The target is NfuA from Ignavibacteriota, a protein involved in iron-sulfur cluster biogenesis; the sequence used may be just one domain. The binding site lies mostly on helices and mixes hydrophobic and charged side chains.

Target sequence: MAQITNEIQKALNNIRPFLQADNGDIELVDITEDGIVKVRLLGDCETCPLSVMTLRAGVERAIMKEVPSVKRVEAINL

Starting binder, a nanobody (VHH): DVQLQESGGGLVQAGGSLRLSCAASGSISSIIGMGWWRQAPGKEREFVARIYSDGDTRLADSVKGRFTISIDSAENTLALQMNRLKPEDTAVYYCFAFLDGAYWGQGTQVTVSS

Structure prediction before any mutation:
């Protein structure tokens, strides 16, 4: 569990600069026992519906590439 | 694997221009976005410009009106046209790409003398 959390945080750190290019960020919220990673996309994206959905998909691919035990990534937006 | 190779850096006098290029190995059409960050000595890496695969661009306020980001589809390269350069633009410029993760080039030095 702690090792998987560390690897997910490393994957998020690698992609964080890309999110920050649009004043965004990301935080790890939860990792479920069945391999679902929950993240919160942060920052201001007033009118970028395509960019938000594209970013979520890219974040999912990036995490799953580094941590194969992850089954999917869910975004929890405020 | 994706590898990024920057070129075009160098020494230029203030007011001058440089064009940076970034060649990506692999298909550019599969890339979600590409862009440029820079790092001056003793400072943290700072955003310069990015372009999404749909052509949407964003530039940092400090470079708006002076820099232009584009993709040359004939050569599958990312470009940064830098005009009216200032000494404050002196930095190592890094290419990045996002597709199934974030990929960074090794950097190219841009030095703007006053």
């Amino acid at each position: 569990m702690a090792q998987i959390t560390n690897e997910i945080q490393k994957a998020l750190n690698n992609i964080r600069p890309f999110l920050q290019a649009d004043n965004g960020d990301i935080e790890l919220v939860d990792i479920t026992e069945d391999g679902i990673v929950k993240v919160r996309l942060l920052g201001d994206c007033e009118t970028c519906p395509l960019s938000v959905m594209t970013l979520r998909a890219g974040v999912e691919r990036a995490i799953m590439k580094e941590v194969p035990s992850v089954k999917r990534v869910e975004a929890i937006n405020l | 694997d994706v590898q990024l190779q920057e070129s075009g850096g160098g020494l230029v006098q203030a007011g001058g221009s440089l064009r940076l290029s970034c060649a990506a190995s692999g298909s550019i059409s599969s890339i979600i976005g590409m862009g440029w960050w820079r790092q001056a000595p003793g400072k943290e890496r700072e955003f310069v410009a990015r372009i999404y695969s749909d052509g949407d661009t964003r530039l940092a306020d400090s470079v708006k009106g002076r820099f232009t980001i584009s993709i040359d589809s004939a050569e599958n390269t990312l470009a940064l046209q830098m005009n009216r350069l200032k000494p404050e633009d002196t930095a190592v410029y890094y290419c990045f790409a996002f597709l199934d993760g974030a990929y960074w080039g090794q950097g190219t030095q841009v030095t703007v003398s006053s």

Residues are numbered sequentially along each chain, not by an antibody scheme. Every structure and binding outcome here is computed, not measured. Each mutant is built on and compared with the running best, initially the starting design.

## Mutant 1: R58K

If we make R58K, do we lose affinity?

Prediction: No, affinity is kept. In the binder's CDR2, Arg58 hydrogen-bonds to the backbone of target Ala21. Lysine, also long and positive, makes the same bond, which probably explains the tolerance. The running best keeps Arg58.

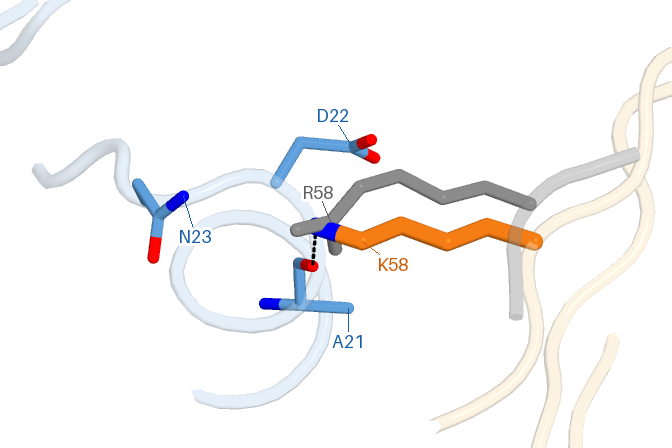
R58K near target Ala21, Asp22 and Asn23, with the old side chain gray, the new one orange and target residues blue. Only one of the repeated predictions is pictured each time, with dashes for its possible hydrogen bonds; the text follows the consensus of the predictions, so the two can differ.

## Mutant 2: G33D

Does G33D weaken or strengthen binding to the target?

Prediction: Weakens it greatly. Gly33 in CDR1 only grazes target Phe18, and with aspartate the complex cannot be modelled with confidence. A charged side chain may fit poorly beside that hydrophobic ring. Glycine stays.

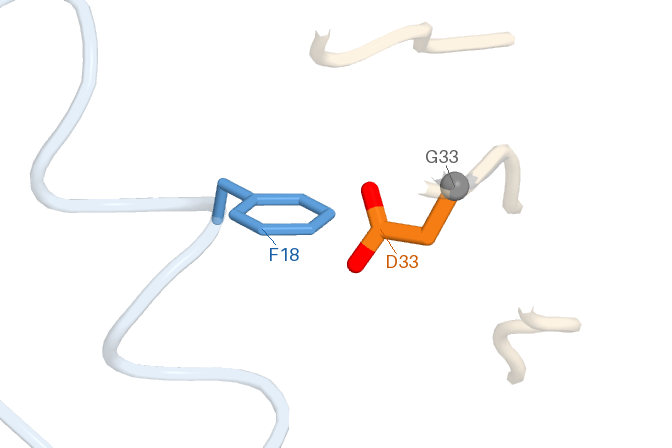
G33D laid onto the earlier design's pose, beside target Phe18.

## Mutant 3: I32L/G33S

Could you advise whether I32L/G33S weakens or strengthens the binder's grip?

Prediction: Weakens it sharply. In the running best, CDR1's Ile32 rests against target Thr54, with Gly33 near target Phe18. The mutant finds no reliable placement. Crowding at position 33 is plausible, but leucine's different branching could also contribute. Neither mutation is kept.

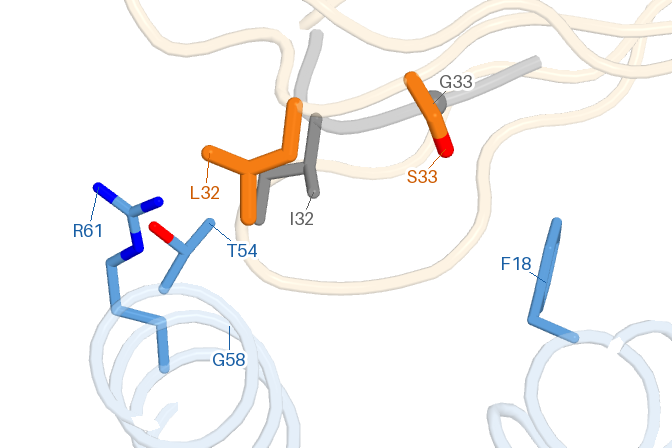
I32L/G33S with target Phe18, Thr54, Gly58 and Arg61.

## Mutant 4: G101M

Is complex formation with the target favoured or disfavoured by G101M?

Prediction: Strongly disfavoured. Gly101 in CDR3 lightly brushes target Ile15 and Ala62. Methionine could suit those hydrophobic neighbours chemically, yet no convincing complex emerges, perhaps for lack of room. Glycine stays.

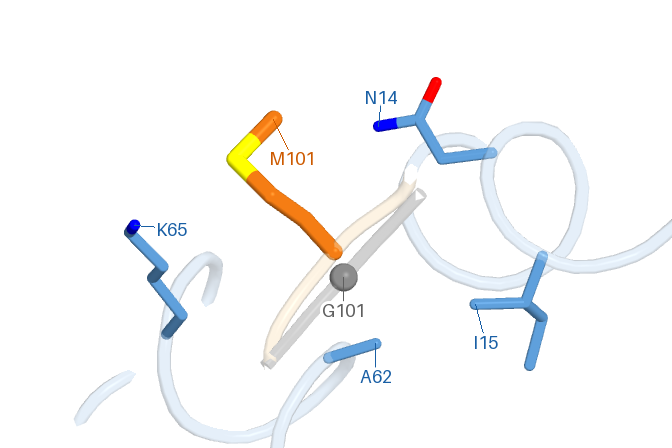
G101M with target Asn14, Ile15, Ala62 and Lys65.

## Mutant 5: Y52D

If we make Y52D, do we lose affinity?

Prediction: No, it holds about level. CDR2's Tyr52 lies against target Phe18 and Asp22, hydrogen-bonding to the latter; aspartate touches target Leu50 instead. Binder Arg50 and Arg58 lose their contacts with target Ala21, while CDR1 gains contacts with target Phe18, Gly58 and Arg61, possibly compensating. Tyr52 stays in the running best.

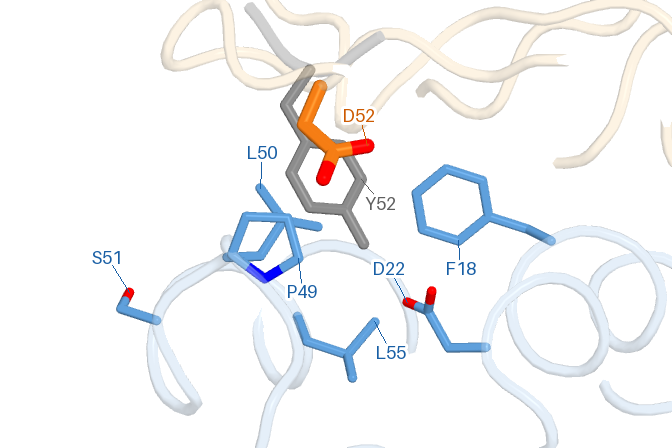
Y52D with target Phe18, Asp22, Leu50 and Ser51.

## Mutant 6: R58S/F98T

Does R58S/F98T weaken or strengthen binding?

Prediction: Weakens it substantially, leaving no trustworthy model of the complex. Binder Arg58 normally bonds to target Ala21, and Phe98 in CDR3 nestles against target Ile15, Phe18 and Gly58. Threonine probably cannot fill the ring's hydrophobic space, though the shortening at position 58 may matter too. Both mutations are dropped.

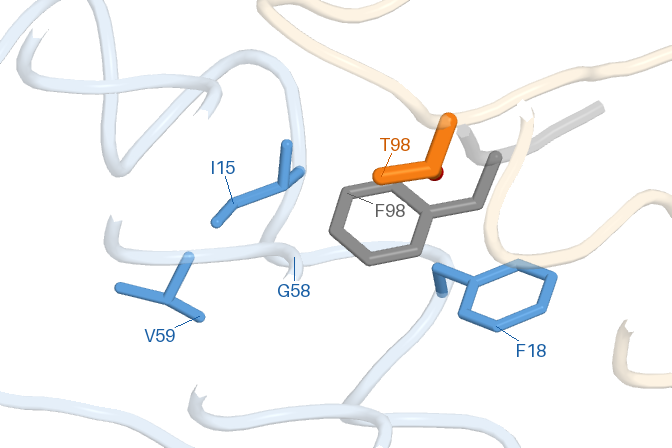
F98T with target Ile15, Phe18, Gly58 and Val59.

## Mutant 7: S30D

Could you tell me whether S30D weakens or strengthens the grip?

Prediction: Neither, the grip is essentially unchanged. Ser30 in CDR1 has no consistent target contact. Aspartate complements the charge of target Arg61 but only skims it, forming no salt bridge. Serine stays.

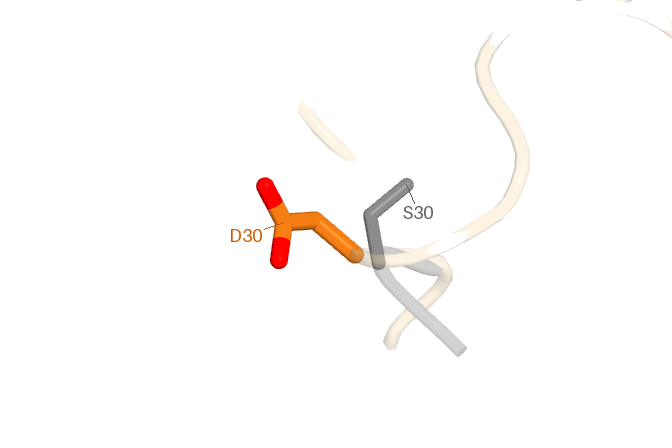
S30D, with no target residue close enough to be drawn.

## Mutant 8: G101L

Is complex formation favoured or disfavoured by G101L?

Prediction: Heavily disfavoured. Like methionine, leucine replaces glycine's light touch on target Ile15 and Ala62 and leaves the binder without a credible placement. CDR3 may need either glycine's smallness or its backbone flexibility here. Gly101 stays.

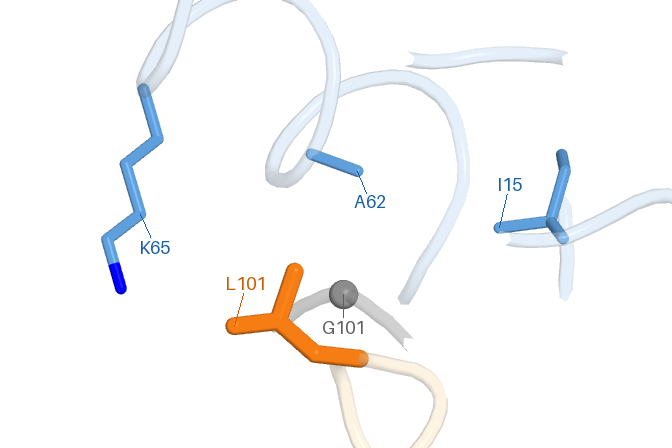
G101L with target Ile15, Ala62 and Lys65.

## Mutant 9: I32V

If we make I32V, do we lose affinity?

Prediction: No, we gain a great deal. Binder Ile32 leans on target Thr54, whereas valine, one carbon smaller, meets target Phe18. Framework Trp37 gains contacts with target Phe18 and Ala21, and the binder's Ser30 backbone hydrogen-bonds to target Arg61, although binder Arg50 loses its Ala21 contact.

The smaller residue may let the nanobody settle more snugly. Similar shifts accompany R58K and Y52D without benefit, so contacts explain this only partly. This mutant becomes the running best.

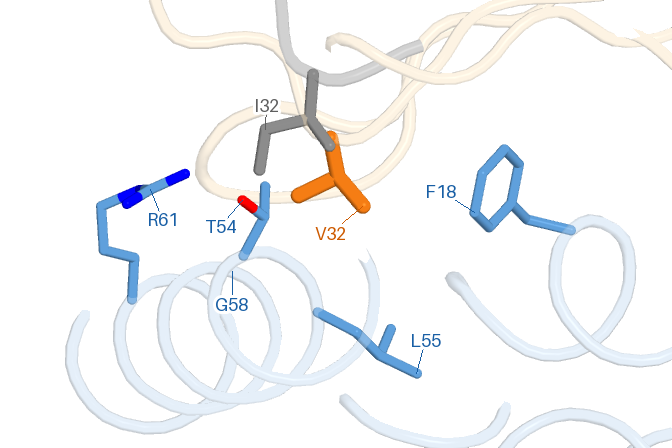
I32V with target Phe18, Thr54, Leu55, Gly58 and Arg61.

## Mutant 10: Y52R/A102G

Does Y52R/A102G weaken or strengthen binding?

Prediction: Strengthens it. Binder Arg52 keeps tyrosine's contact with target Phe18 but hydrogen-bonds to target Ser51 instead of Asp22. In CDR3, Gly102 only grazes target Asn14 and Ile15, which alanine presses against. Binder Arg50, Phe96 and Phe98 gain contacts with target Phe18, Pro17 and Leu55, respectively.

Trimming position 102 may let CDR3 seat better, and arginine may suit the nearby acidic Asp22, but their contributions cannot be separated. Both join the running best.

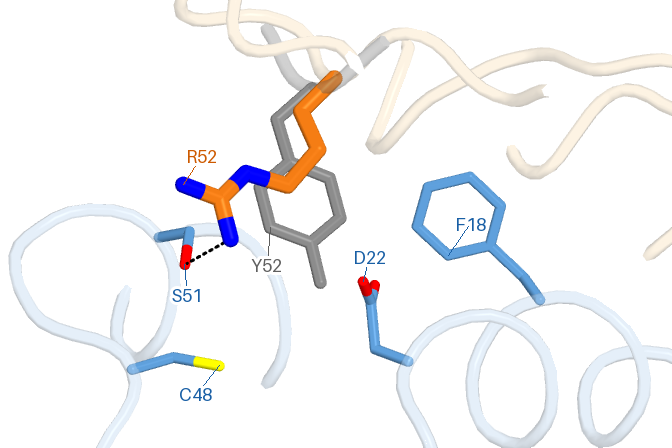
Y52R with target Phe18, Asp22, Cys48 and Ser51.

## Mutant 11: S30N

Could you advise whether S30N weakens or strengthens the grip?

Prediction: Neither, it is much the same. Binder position 30 now hydrogen-bonds to target Arg61 through its backbone, which asparagine does just as serine does. Ser30 stays.

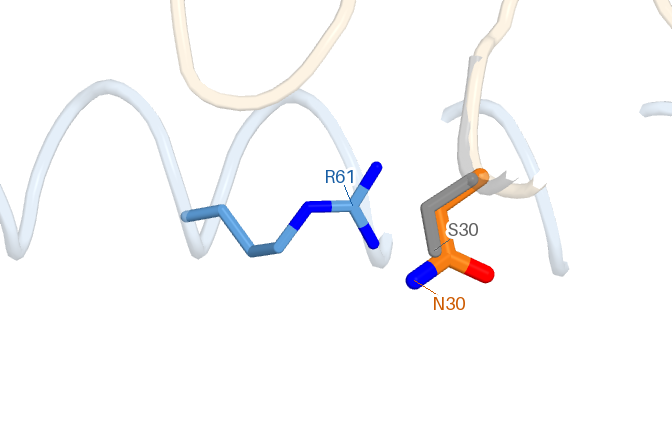
S30N beside target Arg61.

## Mutant 12: R50N/G102Q

Is complex formation favoured or disfavoured by R50N/G102Q?

Prediction: Strongly disfavoured, with no dependable binding arrangement. CDR2's Arg50 lies on target Phe18 and forms a salt bridge with target Asp22, which neutral asparagine cannot reproduce. Glutamine adds bulk where binder Gly102 skirts target Asn14 and Ile15. Either could be responsible, and neither is kept.

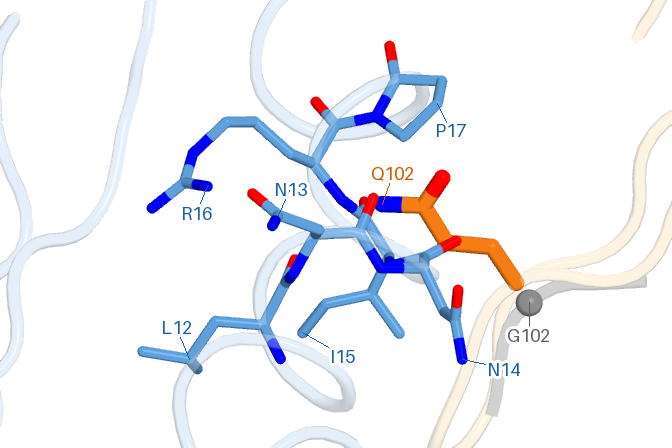
G102Q laid onto the earlier design's pose, near target Asn14, Ile15 and Pro17.

## Mutant 13: R52Y/R58N

If we make R52Y/R58N, do we lose affinity?

Prediction: Yes, affinity falls. Binder Tyr52 keeps the contact with target Phe18 but loses the bond to target Ser51. Binder Arg58 by now forms a salt bridge with target Asp22, which asparagine hardly reaches. Binder Asp1 also loses its salt bridge to target Lys65.

New contacts from binder Arg50 to target Phe18 and Ala21 apparently do not compensate. Removing positive charge near Asp22 is a plausible cause, though neither mutation is tested alone. Both arginines stay.

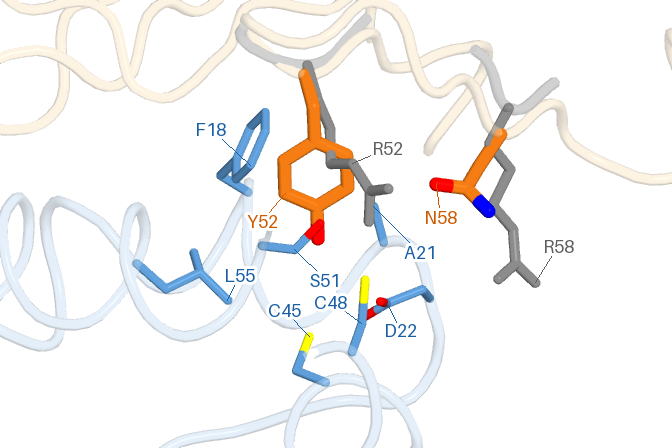
R52Y/R58N with target Phe18, Ala21, Asp22 and Ser51.

## Mutant 14: S29A

Does S29A weaken or strengthen binding?

Prediction: Neither; it's steady. At this CDR1 position, neither serine nor alanine makes lasting contact with the target, so the hydroxyl seems dispensable. Ser29 stays.

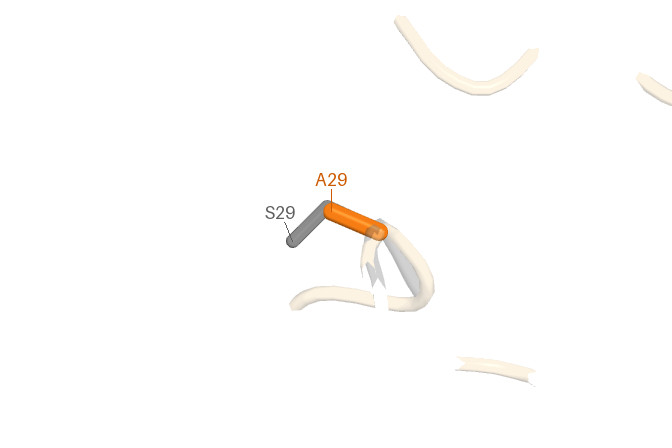
S29A, with no target residue near enough to be drawn.

## Mutant 15: G33A/F98Y

Could you tell me whether G33A/F98Y weakens or strengthens the grip?

Prediction: Weakens it considerably. Binder Ala33 presses on target Phe18, which glycine only brushes. Binder Tyr98 hydrogen-bonds to the backbone of target Gly58 and Val59 but loses phenylalanine's packing against Leu55 and Val59. Binder Arg58 gains a bond to target Asn23, while binder Asp1, Ser30 and Trp37 lose contacts with target Lys65, Arg61 and Phe18, respectively.

The added methyl, the added hydroxyl or both may wedge the surfaces apart, despite the new hydrogen bonds. Neither mutation is kept.

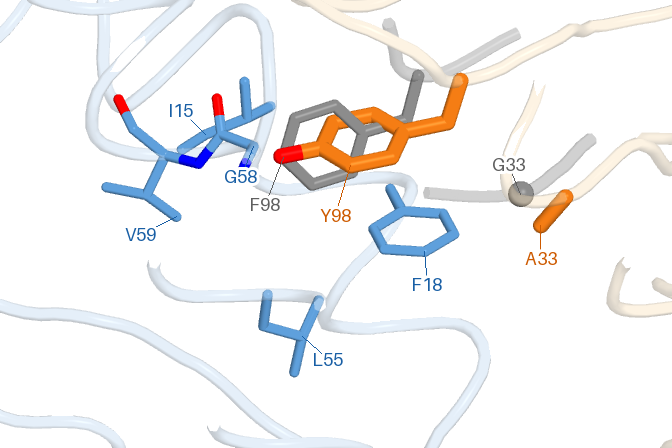
G33A/F98Y with target Ile15, Phe18, Leu55, Gly58 and Val59.

## Mutant 16: F98P

Is complex formation favoured or disfavoured by F98P?

Prediction: Severely disfavoured. Binder Phe98 fills a hydrophobic patch formed by target Ile15, Phe18, Leu55, Gly58 and Val59. With proline, no confident complex is found, probably because it leaves that space empty and may also distort CDR3. Phe98 stays.

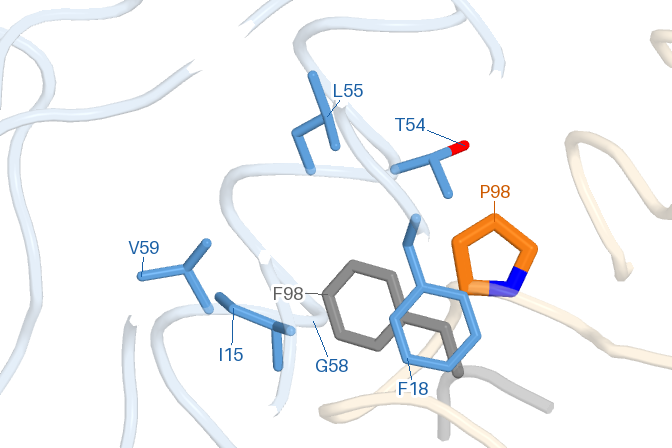
F98P with target Ile15, Phe18, Leu55, Gly58 and Val59.

## Mutant 17: S53G

If we make S53G, do we lose affinity?

Prediction: No, affinity is kept. Ser53 in CDR2 scarcely meets target Thr54, and glycine loses that faint contact at no evident cost. Serine stays.

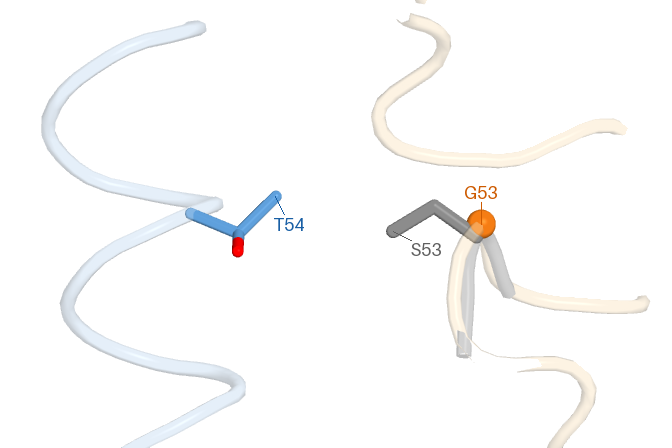
S53G near target Thr54.

## Mutant 18: R52H

Does R52H weaken or strengthen binding?

Prediction: Neither; it stays about level. Histidine keeps the contact with target Phe18 and hydrogen-bonds to target Asp22 instead of Ser51. Binder Arg58 and Asp100 lose packing against target Asp22 and Arg61, respectively. The Ser51 bond thus seems replaceable. Arg52 stays.

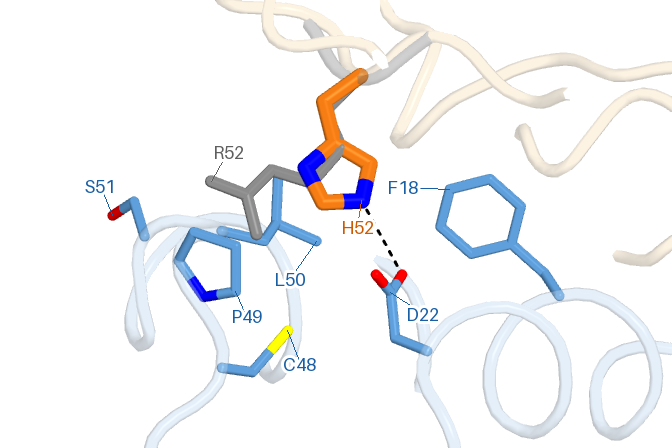
R52H with target Phe18, Asp22 and Ser51.

## The overall best

The best design is mutant 10, carrying I32V/Y52R/A102G. It is predicted to bind far better than the starting design, with a moderately confident interface in which binder Val32 now rests on target Thr54 and Leu55.

Final sequence: DVQLQESGGGLVQAGGSLRLSCAASGSISSIVGMGWWRQAPGKEREFVARIRSDGDTRLADSVKGRFTISIDSAENTLALQMNRLKPEDTAVYYCFAFLDGGYWGQGTQVTVSS

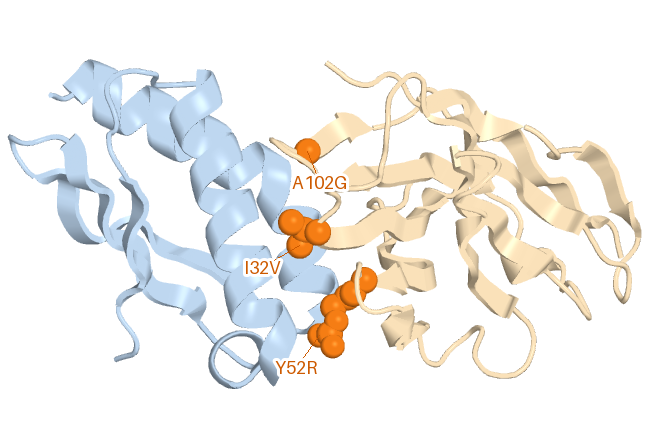
The whole final complex, with the target pale blue, the binder pale orange and side chains that differ from the start as orange spheres.

## What does this target want from a binder?

The predictions favour hydrophobic cover around target Phe18. Binder Phe98 fills the patch beside it, while Trp37, Phe47, Phe96 and Trp104 together cover target Pro17, Phe18 and Ala21. At binder position 32, valine is preferred to isoleucine.

They also favour complementary charges around that core: binder Arg50 and Arg58 facing target Asp22, and binder Asp1 and Asp100 facing target Lys65. Binder position 52 accepts varied side chains that can hydrogen-bond, and positions 29, 30 and 53 tolerate the small changes tried.

The predictions argue against adding bulk at binder Gly33 or Gly101, replacing Phe98, or removing the positive charges beside target Asp22, and they lean toward keeping position 102 small. The evidence is most direct for G33D, G101M, G101L and F98P, each tested alone; the other cautions rest on paired mutations.